The target is the Rap1a immunity protein domain-containing protein from Pseudoduganella plicata.

Target sequence: MTGQRLIHDMKADPRTGHNAVQRERAMGYLDGVMDAGAGTIWCPGRKDIPHELNYEVTDDIALLGPEKLKGNAAQLVLAALAAHYPCKPSRGKQ

Starting nanobody, numbered sequentially rather than by an antibody scheme: QVQLVESGGGLVQAGGSLRLSCAASGSNFLLVNVGWYRQAPGKQRELVAVIKINGSTDYADSVEGRSTISSDNAKNTVYLQLSSLKPEDTAVYYCNAGALLLGPGLTVGDYWGQGTQVTVSS

This is the structural model for those sequences.
């Protein structure tokens, strides 16, 4: 799916049954992508992953603008996760 | 697979300004984050500024208020604007980028530019 569709489904008002189903499907999609990349693309470490990580990633992707949002949602999700949870520590930060 | 090319360095008078550019080229990648580092003679390399894919930025204390990092996503180019330059800002400035490679095997690579010299005279 596209980044735009992922954002739409994740941000839809959950008070309607249709929107709740679409959001649950989008959350399952996110969970699958996150699991597939864990340990190689992004590194959660030993801490519990916050329940809100799906929404945090969605919000990060929404900031990329319409041109990037036409792209593959899974690739955008992995790029956002790698930014927050890199498998190598950042260097030089004081 | 990804190449970083820095430009915009040079000799400048104290109190002056420079804009450094880091252009990323290659095929089939997404930038995850881009940072600027610097290394003065006899000193350890230090972070100057970083910009993440979501546009968030962070600055070292030594340049906060005197620098601005920004990106042009359409050109895969990141800029570091330095102002109110001081002799202690003299260093080689390096661009560093994390990039998601979109080819087979999907990986995150770590890339460095060659560096660009900034020299601030009094």
């Amino acid at each position: 799916m596209t980044g735009q569709r992922l954002i739409h489904d994740m941000k839809a008002d959950p008070r309607t049954g249709h929107n709740a189903v679409q959001r649950e499907r989008a959350m399952g999609y996110l969970d699958g992508v996150m699991d597939a990349g864990a340990g190689t693309i992004w590194c959660p470490g030993r801490k519990d992953i916050p329940h809100e990580l799906n929404y945090e990633v969605t919000d990060d992707i929404a900031l990329l603008g319409p041109e990037k949002l036409k792209g593959n949602a899974a690739q955008l999700v992995l790029a956002a996760l790698a930014a927050h949870y890199p498998c190598k520590p950042s260097r030089g930060k004081q | 697979q990804v190449q970083l090319v820095e430009s915009g360095g040079g000799l400048v008078q104290a109190g002056g300004s420079l804009r450094l550019s880091c252009a990323a080229s290659g095929s089939n990648f997404l930038l995850v984050n881009v940072g600027w580092y610097r290394q003065a003679p006899g000193k350890q390399r230090e972070l100057v500024a970083v910009i993440k894919i979501n546009g968030s930025t962070d600055y070292a204390d030594s340049v906060e208020g005197r620098s601005t990092i920004s990106s042009d996503n359409a050109k895969n180019t990141v800029y570091l604007q330095l102002s109110s330059l001081k002799p202690e800002d003299t260093a080689v400035y390096y661009c560093n980028a994390g990039a998601l490679l979109l080819g087979p095997g999907l990986t995150v690579g770590d890339y460095w530019g060659q560096g660009t010299q900034v020299t601030v005279s009094s």

All structures and outcomes described here are computed predictions, and none has been checked by experiment.

## Step 1: L30I and D110E

The edits L30I in CDR1 and D110E in CDR3 ranked higher than the starting design, and the variant became the parent, the design on which further edits were made. Binder L30 had rested against target Q75, L76 and A79, and isoleucine kept Q75 and A79. Binder D110 had formed a salt bridge with target R91, whereas the longer glutamate found no steady partner. Since contacts were only lost, they do not explain the gain.

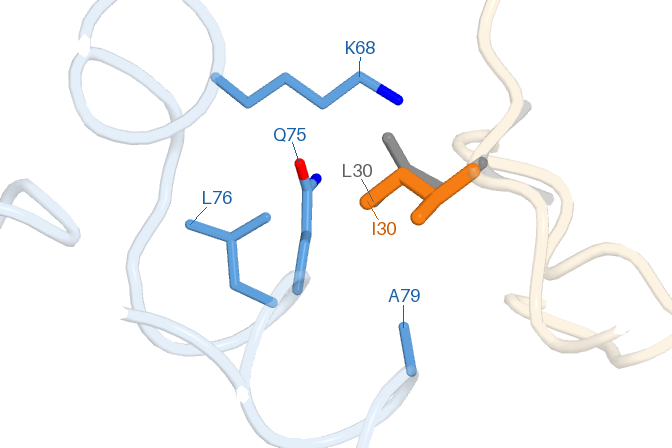
L30I near target K68, Q75, L76 and A79, with the old side chain in gray, the new one in orange and target residues in blue. Each close-up shows one of several predicted models, with close polar atoms joined by dashes; the text counts only contacts that most of the models share.

## Step 2: V32R and L102M

V32R in CDR1 with L102M in CDR3 scored far below the parent and was dropped. Binder V32 had covered the helical target alanines A79, A82 and A83, and L102 had lain against target Q75. The variant could not be placed reliably on the target. A long, charged arginine probably suits that small nonpolar patch poorly, although the methionine may also have contributed.

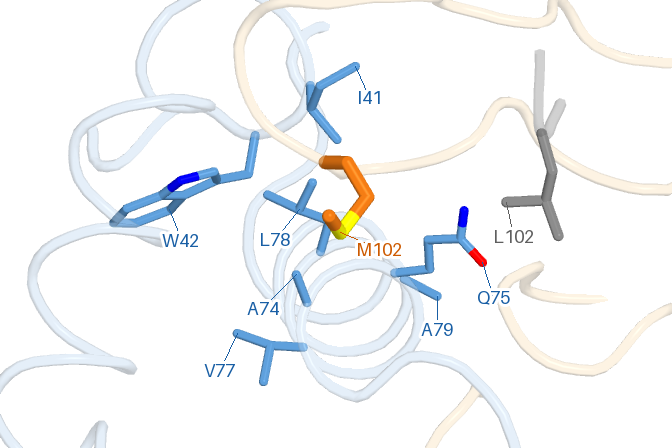
L102M, with the variant laid onto the parent's pose, near target I41, Q75, L78 and A79.

## Step 3: L102I and T107P

Two CDR3 edits, L102I and T107P, were predicted to impair binding severely, so the parent stayed. Binder L102 had contacted target Q75, while T107 had only grazed target I41. No dependable binding arrangement emerged for the variant. Proline restricts the backbone and could have reshaped the loop, but this step alone could not separate the two edits.

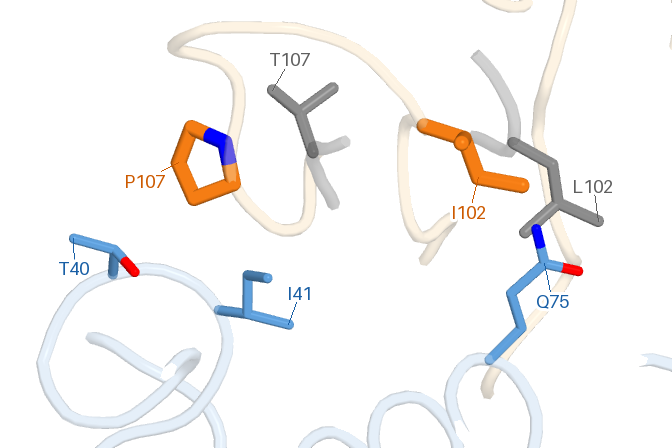
L102I and T107P beside target T40, I41 and Q75.

## Step 4: I30L, N54S, L101G and E110D

The reversions I30L and E110D, combined with N54S in CDR2 and L101G in CDR3, ranked far lower and were discarded. In the parent, I30 had touched target Q75 and A79, N54 had hydrogen-bonded to target D60, and L101 and E110 had lacked steady partners. The variant's position on the target was uncertain. Serine may have been too short to reach D60, or glycine may have loosened CDR3.

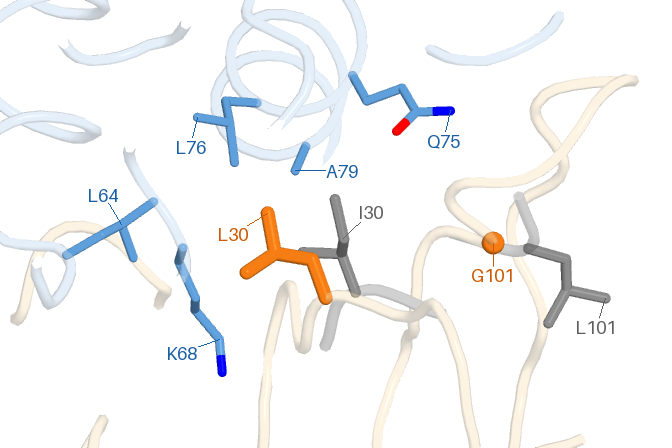
I30L and L101G with target L64, K68, Q75, L76 and A79.

## Step 5: G98A and G105I

The CDR3 edits G98A and G105I were computed to be favorable, and both were carried forward. Neither position made steady contact with the target before or after. Elsewhere, binder D58 regained a salt bridge to target K93 seen in the starting design, while binder L100 lost contact with target L78. Replacing glycines narrows a loop's range of shapes, so the benefit may have been indirect.

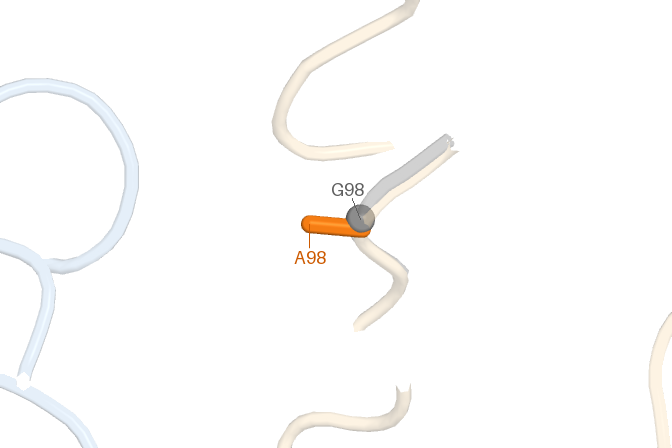
G98A, with no target residue close enough to be drawn.

## Step 6: L100T and E110D

With L100T and E110D in CDR3, the modelled interaction got much weaker, and neither edit was kept. Binder L100 had nestled among target I41, Q75 and A79, while E110 had only brushed target R91. The variant gave no trustworthy complex. Threonine is smaller and more polar than leucine, so lost nonpolar packing is a plausible cause, though it was not isolated.

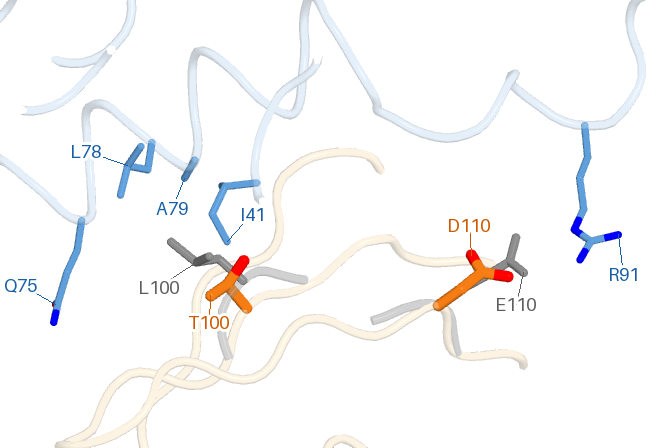
L100T and E110D, with the variant laid onto the parent's pose, near target I41, Q75, L78, A79 and R91.

## Step 7: N28S and N54D

N28S in CDR1 with N54D in CDR2 scored below the parent and was set aside. Position 28 had no steady target contact in either form. Binder N54 had hydrogen-bonded to target D60; aspartate stayed against D60 but lost that bond and brought two negative charges together. Repulsion without a compensating interaction may explain the decline. Binder Y37 also lost its hydrogen bond to the backbone of target R91, and binder K52 its contact with target A83.

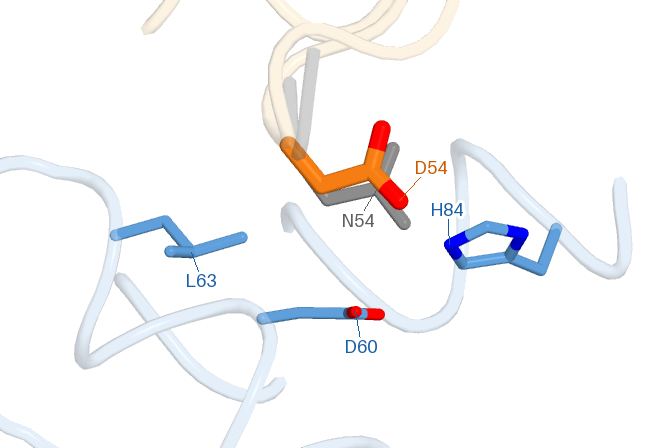
N54D beside target D60, L63 and H84.

## Step 8: V32I and L102I

V32I with L102I ranked about level with the parent, which was retained. Binder I32 covered target A79, A82 and A83 as valine had, and I102 kept the leucine's contact with target Q75, though binder L100 lost target A79. Similar aliphatic side chains thus seemed acceptable at both sites. This also cast suspicion on the proline in step 3, although the parent had since changed.

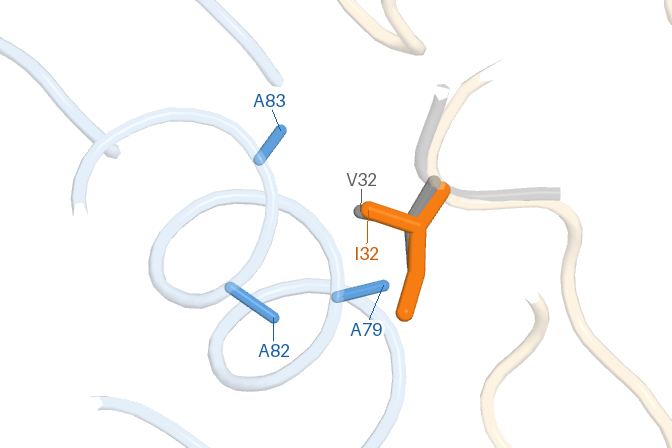
V32I with target A79, A82 and A83.

## Step 9: I30V and Y59G

I30V in CDR1 and Y59G in CDR2 were computed to be strongly unfavorable and were not adopted. The shorter valine kept target A79 but no longer reached Q75. Binder Y59 had merely skimmed target K93, and glycine made no steady contact. Binder K52 lost target A83, while binder L106 gained target I41. Besides the reduced packing at position 30, removing an aromatic ring may have deprived CDR2 of internal support.

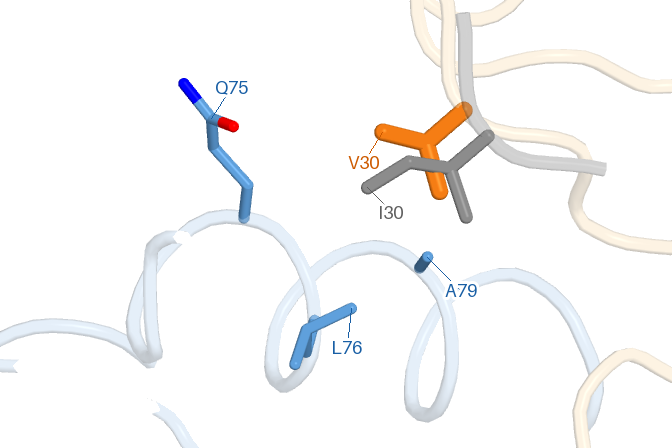
I30V near target Q75, L76 and A79.

## Step 10: N33T, N54D, S56E and G109E

N33T in CDR1, N54D and S56E in CDR2, and G109E in CDR3 were together predicted to improve binding, giving a new parent. Binder positions 33, 56 and 109 had lacked steady target contacts. Now T33 rested on target A83 and E56 lightly touched target H84, while E109 remained without a partner. Binder K52 also gained contact with H84.

As in step 7, binder D54 gave up the asparagine's hydrogen bond to target D60 and sat near its negative charge, but this time it hydrogen-bonded to target H84. The new contacts around A83 and H84 may have outweighed the repulsion, though no single edit can be credited.

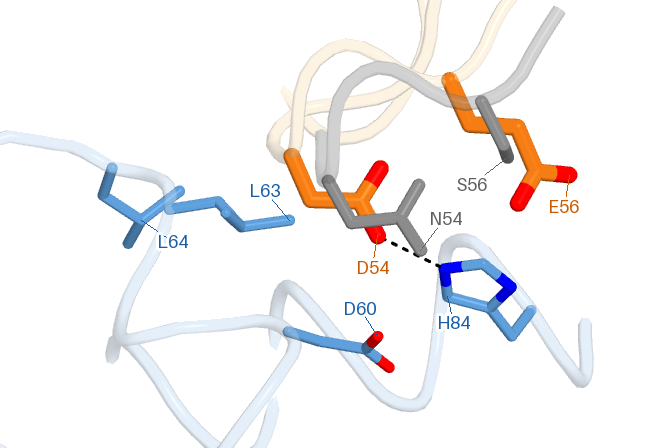
N54D and S56E beside target D60, L63, L64 and H84.

## Step 11: D54N, L100Q, L106I and E110L

D54N, joined by the CDR3 edits L100Q, L106I and E110L, ranked far lower, leaving the parent in place. Binder D54 had bonded to target H84, L100 had contacted target I41, Q75 and A79, and L106 had grazed target I41 and L78. In this parent, E110 formed a salt bridge with target R91. The variant had no reliable placement. Polar glutamine at a largely nonpolar site and the loss of the charge facing R91 are both plausible causes.

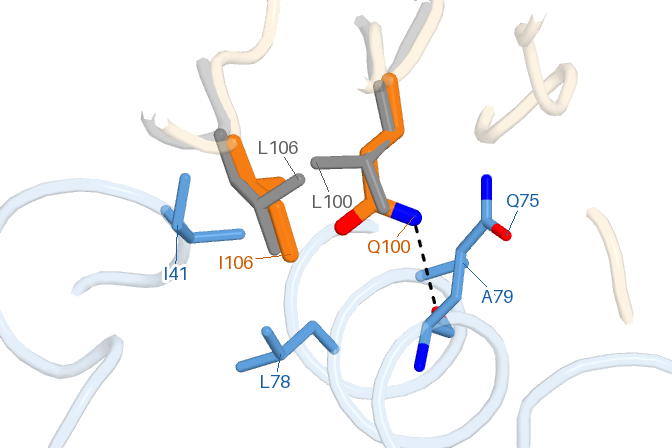
L100Q and L106I with target I41, Q75, L78 and A79.

## Step 12: D58T and L100D

D58T in CDR2 with L100D scored far below the parent and was rejected. The edits removed the charge that had paired with target K93 and the leucine that had lain against target I41, Q75 and A79. The modelled complex was too uncertain to show new contacts. Burying an aspartate is generally costly, and all three polar replacements of L100 had now accompanied large declines, though always alongside other edits.

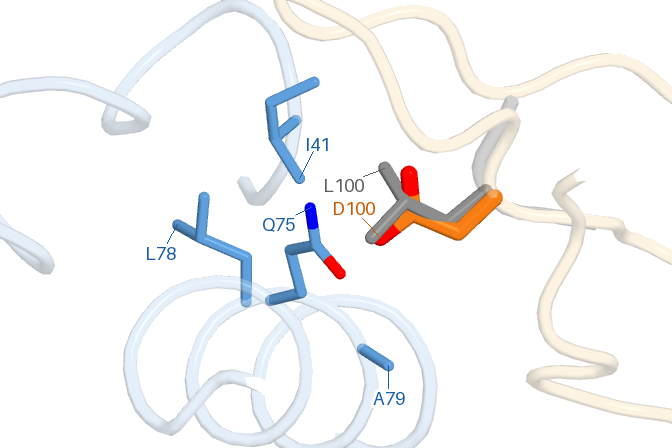
L100D, with the variant laid onto the parent's pose, near target I41, Q75, L78 and A79.

## Step 13: N28S and A98N

N28S in CDR1 and A98N in CDR3 left the modelled interaction essentially unchanged and were not carried forward. Neither position touched the target steadily before or after, which fits their apparent tolerance. The result also suggested that the decline in step 7 owed more to N54D than to N28S.

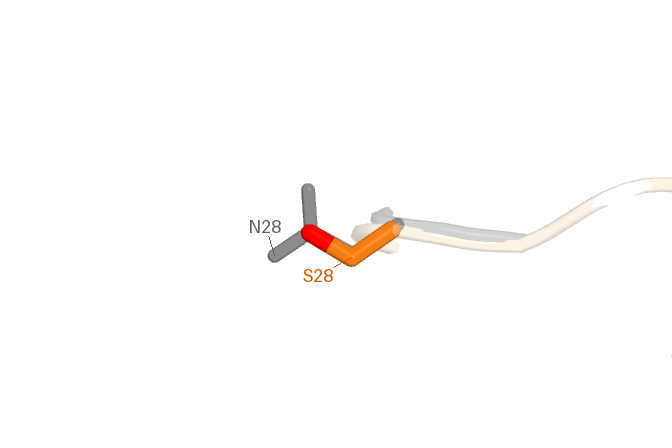
N28S, with no target residue near enough to be shown.

## Step 14: V32P and D54T

V32P with D54T was predicted to impair binding greatly, and the parent was kept. Proline still touched target A79, A82 and A83. Threonine lay against target D60, A80 and H84, removing the charge repulsion but also the hydrogen bond to H84. Binder T33 lost target A83, binder K52 lost target H84, and binder L100 exchanged target Q75 for L78. Such scattered changes suggest that the loops shifted, perhaps because proline constrained CDR1.

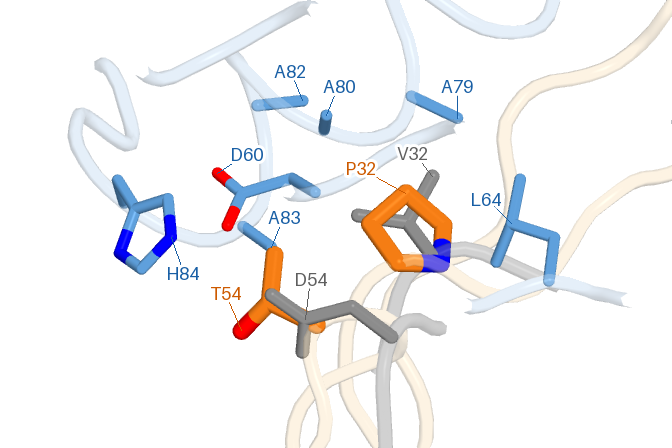
D54T and V32P with target D60, A79, A80, A82, A83 and H84.

## Step 15: I30V and L102F

The modelled interaction became much weaker with I30V and L102F, so both were dropped. In this parent I30 touched target Q75, whereas valine touched A79 instead. Phenylalanine kept the leucine's contact with Q75. Binder T33 lost target A83, while binder D54 and L100 gained packing on target H84 and L78, respectively, and binder N76 hydrogen-bonded to target K68. These mixed changes do not readily explain so large a decline, though valine also failed to reach Q75 in step 9.

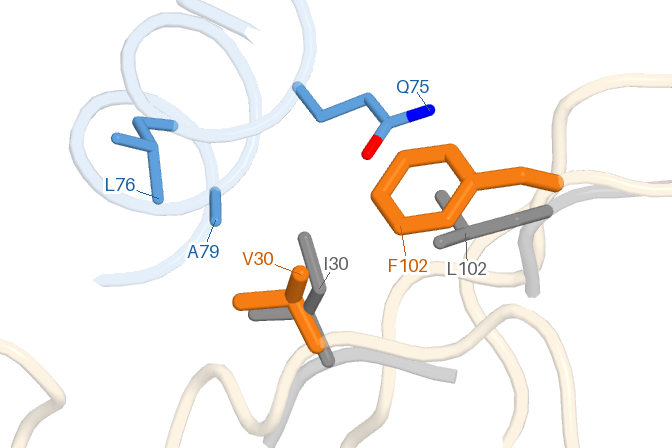
I30V and L102F near target Q75, L76 and A79.

## Step 16: K52V and L106N

K52V in CDR2 with L106N in CDR3 ranked far lower and was not kept. Binder K52 had spanned target A83 and H84, but valine reached only A83, and binder T33 lost its own contact there. Binder L106 had brushed target I41 and L78; asparagine touched these and Q75 just as lightly. Lysine's reach may have mattered, as may leucine's nonpolar character.

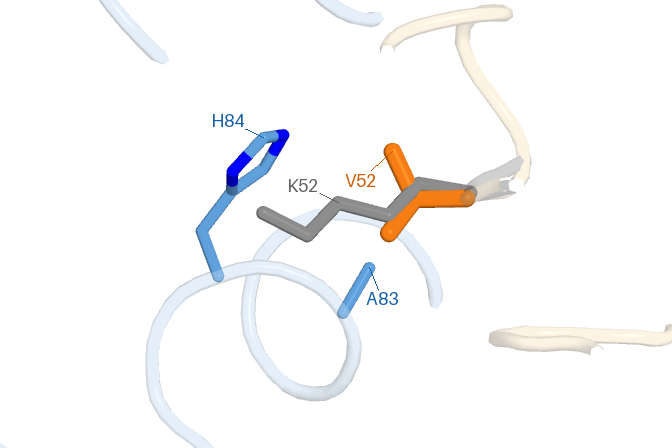
K52V beside target A83 and H84.

## The resulting design and its lessons

The best design was the variant from step 10, which ranked far higher than the start. It carried L30I, N33T, N54D, S56E, G98A, G105I, G109E and D110E, and its interface was predicted with confidence.

Final sequence: QVQLVESGGGLVQAGGSLRLSCAASGSNFILVTVGWYRQAPGKQRELVAVIKIDGETDYADSVEGRSTISSDNAKNTVYLQLSSLKPEDTAVYYCNAAALLLGPILTVEEYWGQGTQVTVSS

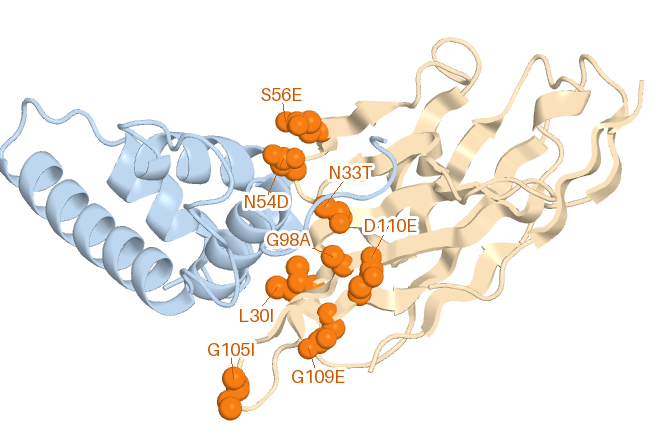
The whole final complex, with the target in pale blue, the binder in pale orange and side chains that differ from the start as orange spheres.

The predictions favor aliphatic side chains against the target's helical surface. Binder V32 covered target A79, A82 and A83, binder L100 met target I41, Q75 and A79, and binder I30 and L102 both rested on Q75. Binder I53 added packing on target L64 and A79, and binder V108 on target I41, though neither was varied.

Around that core, the predictions favor binder T33 and the long K52 near target A83 and H84. Aspartate at binder position 54, beside target D60, was favored only in a combination where it also bonded to H84. At the target's terminal loop, the acidic binder residues D58 and E110 paired with K93 and R91, while the unedited framework residues Y37, L47 and W112 supplied packing.

Because edits always came in groups, the warnings are inferences. The predictions argue against polar or charged residues at binder position 100, arginine or proline at 32, shorter side chains at 30 and 52, and removal of the negative charges at 58 and 110. They also counsel caution with new glycines or prolines in the binding loops, even at positions that hardly touch the target.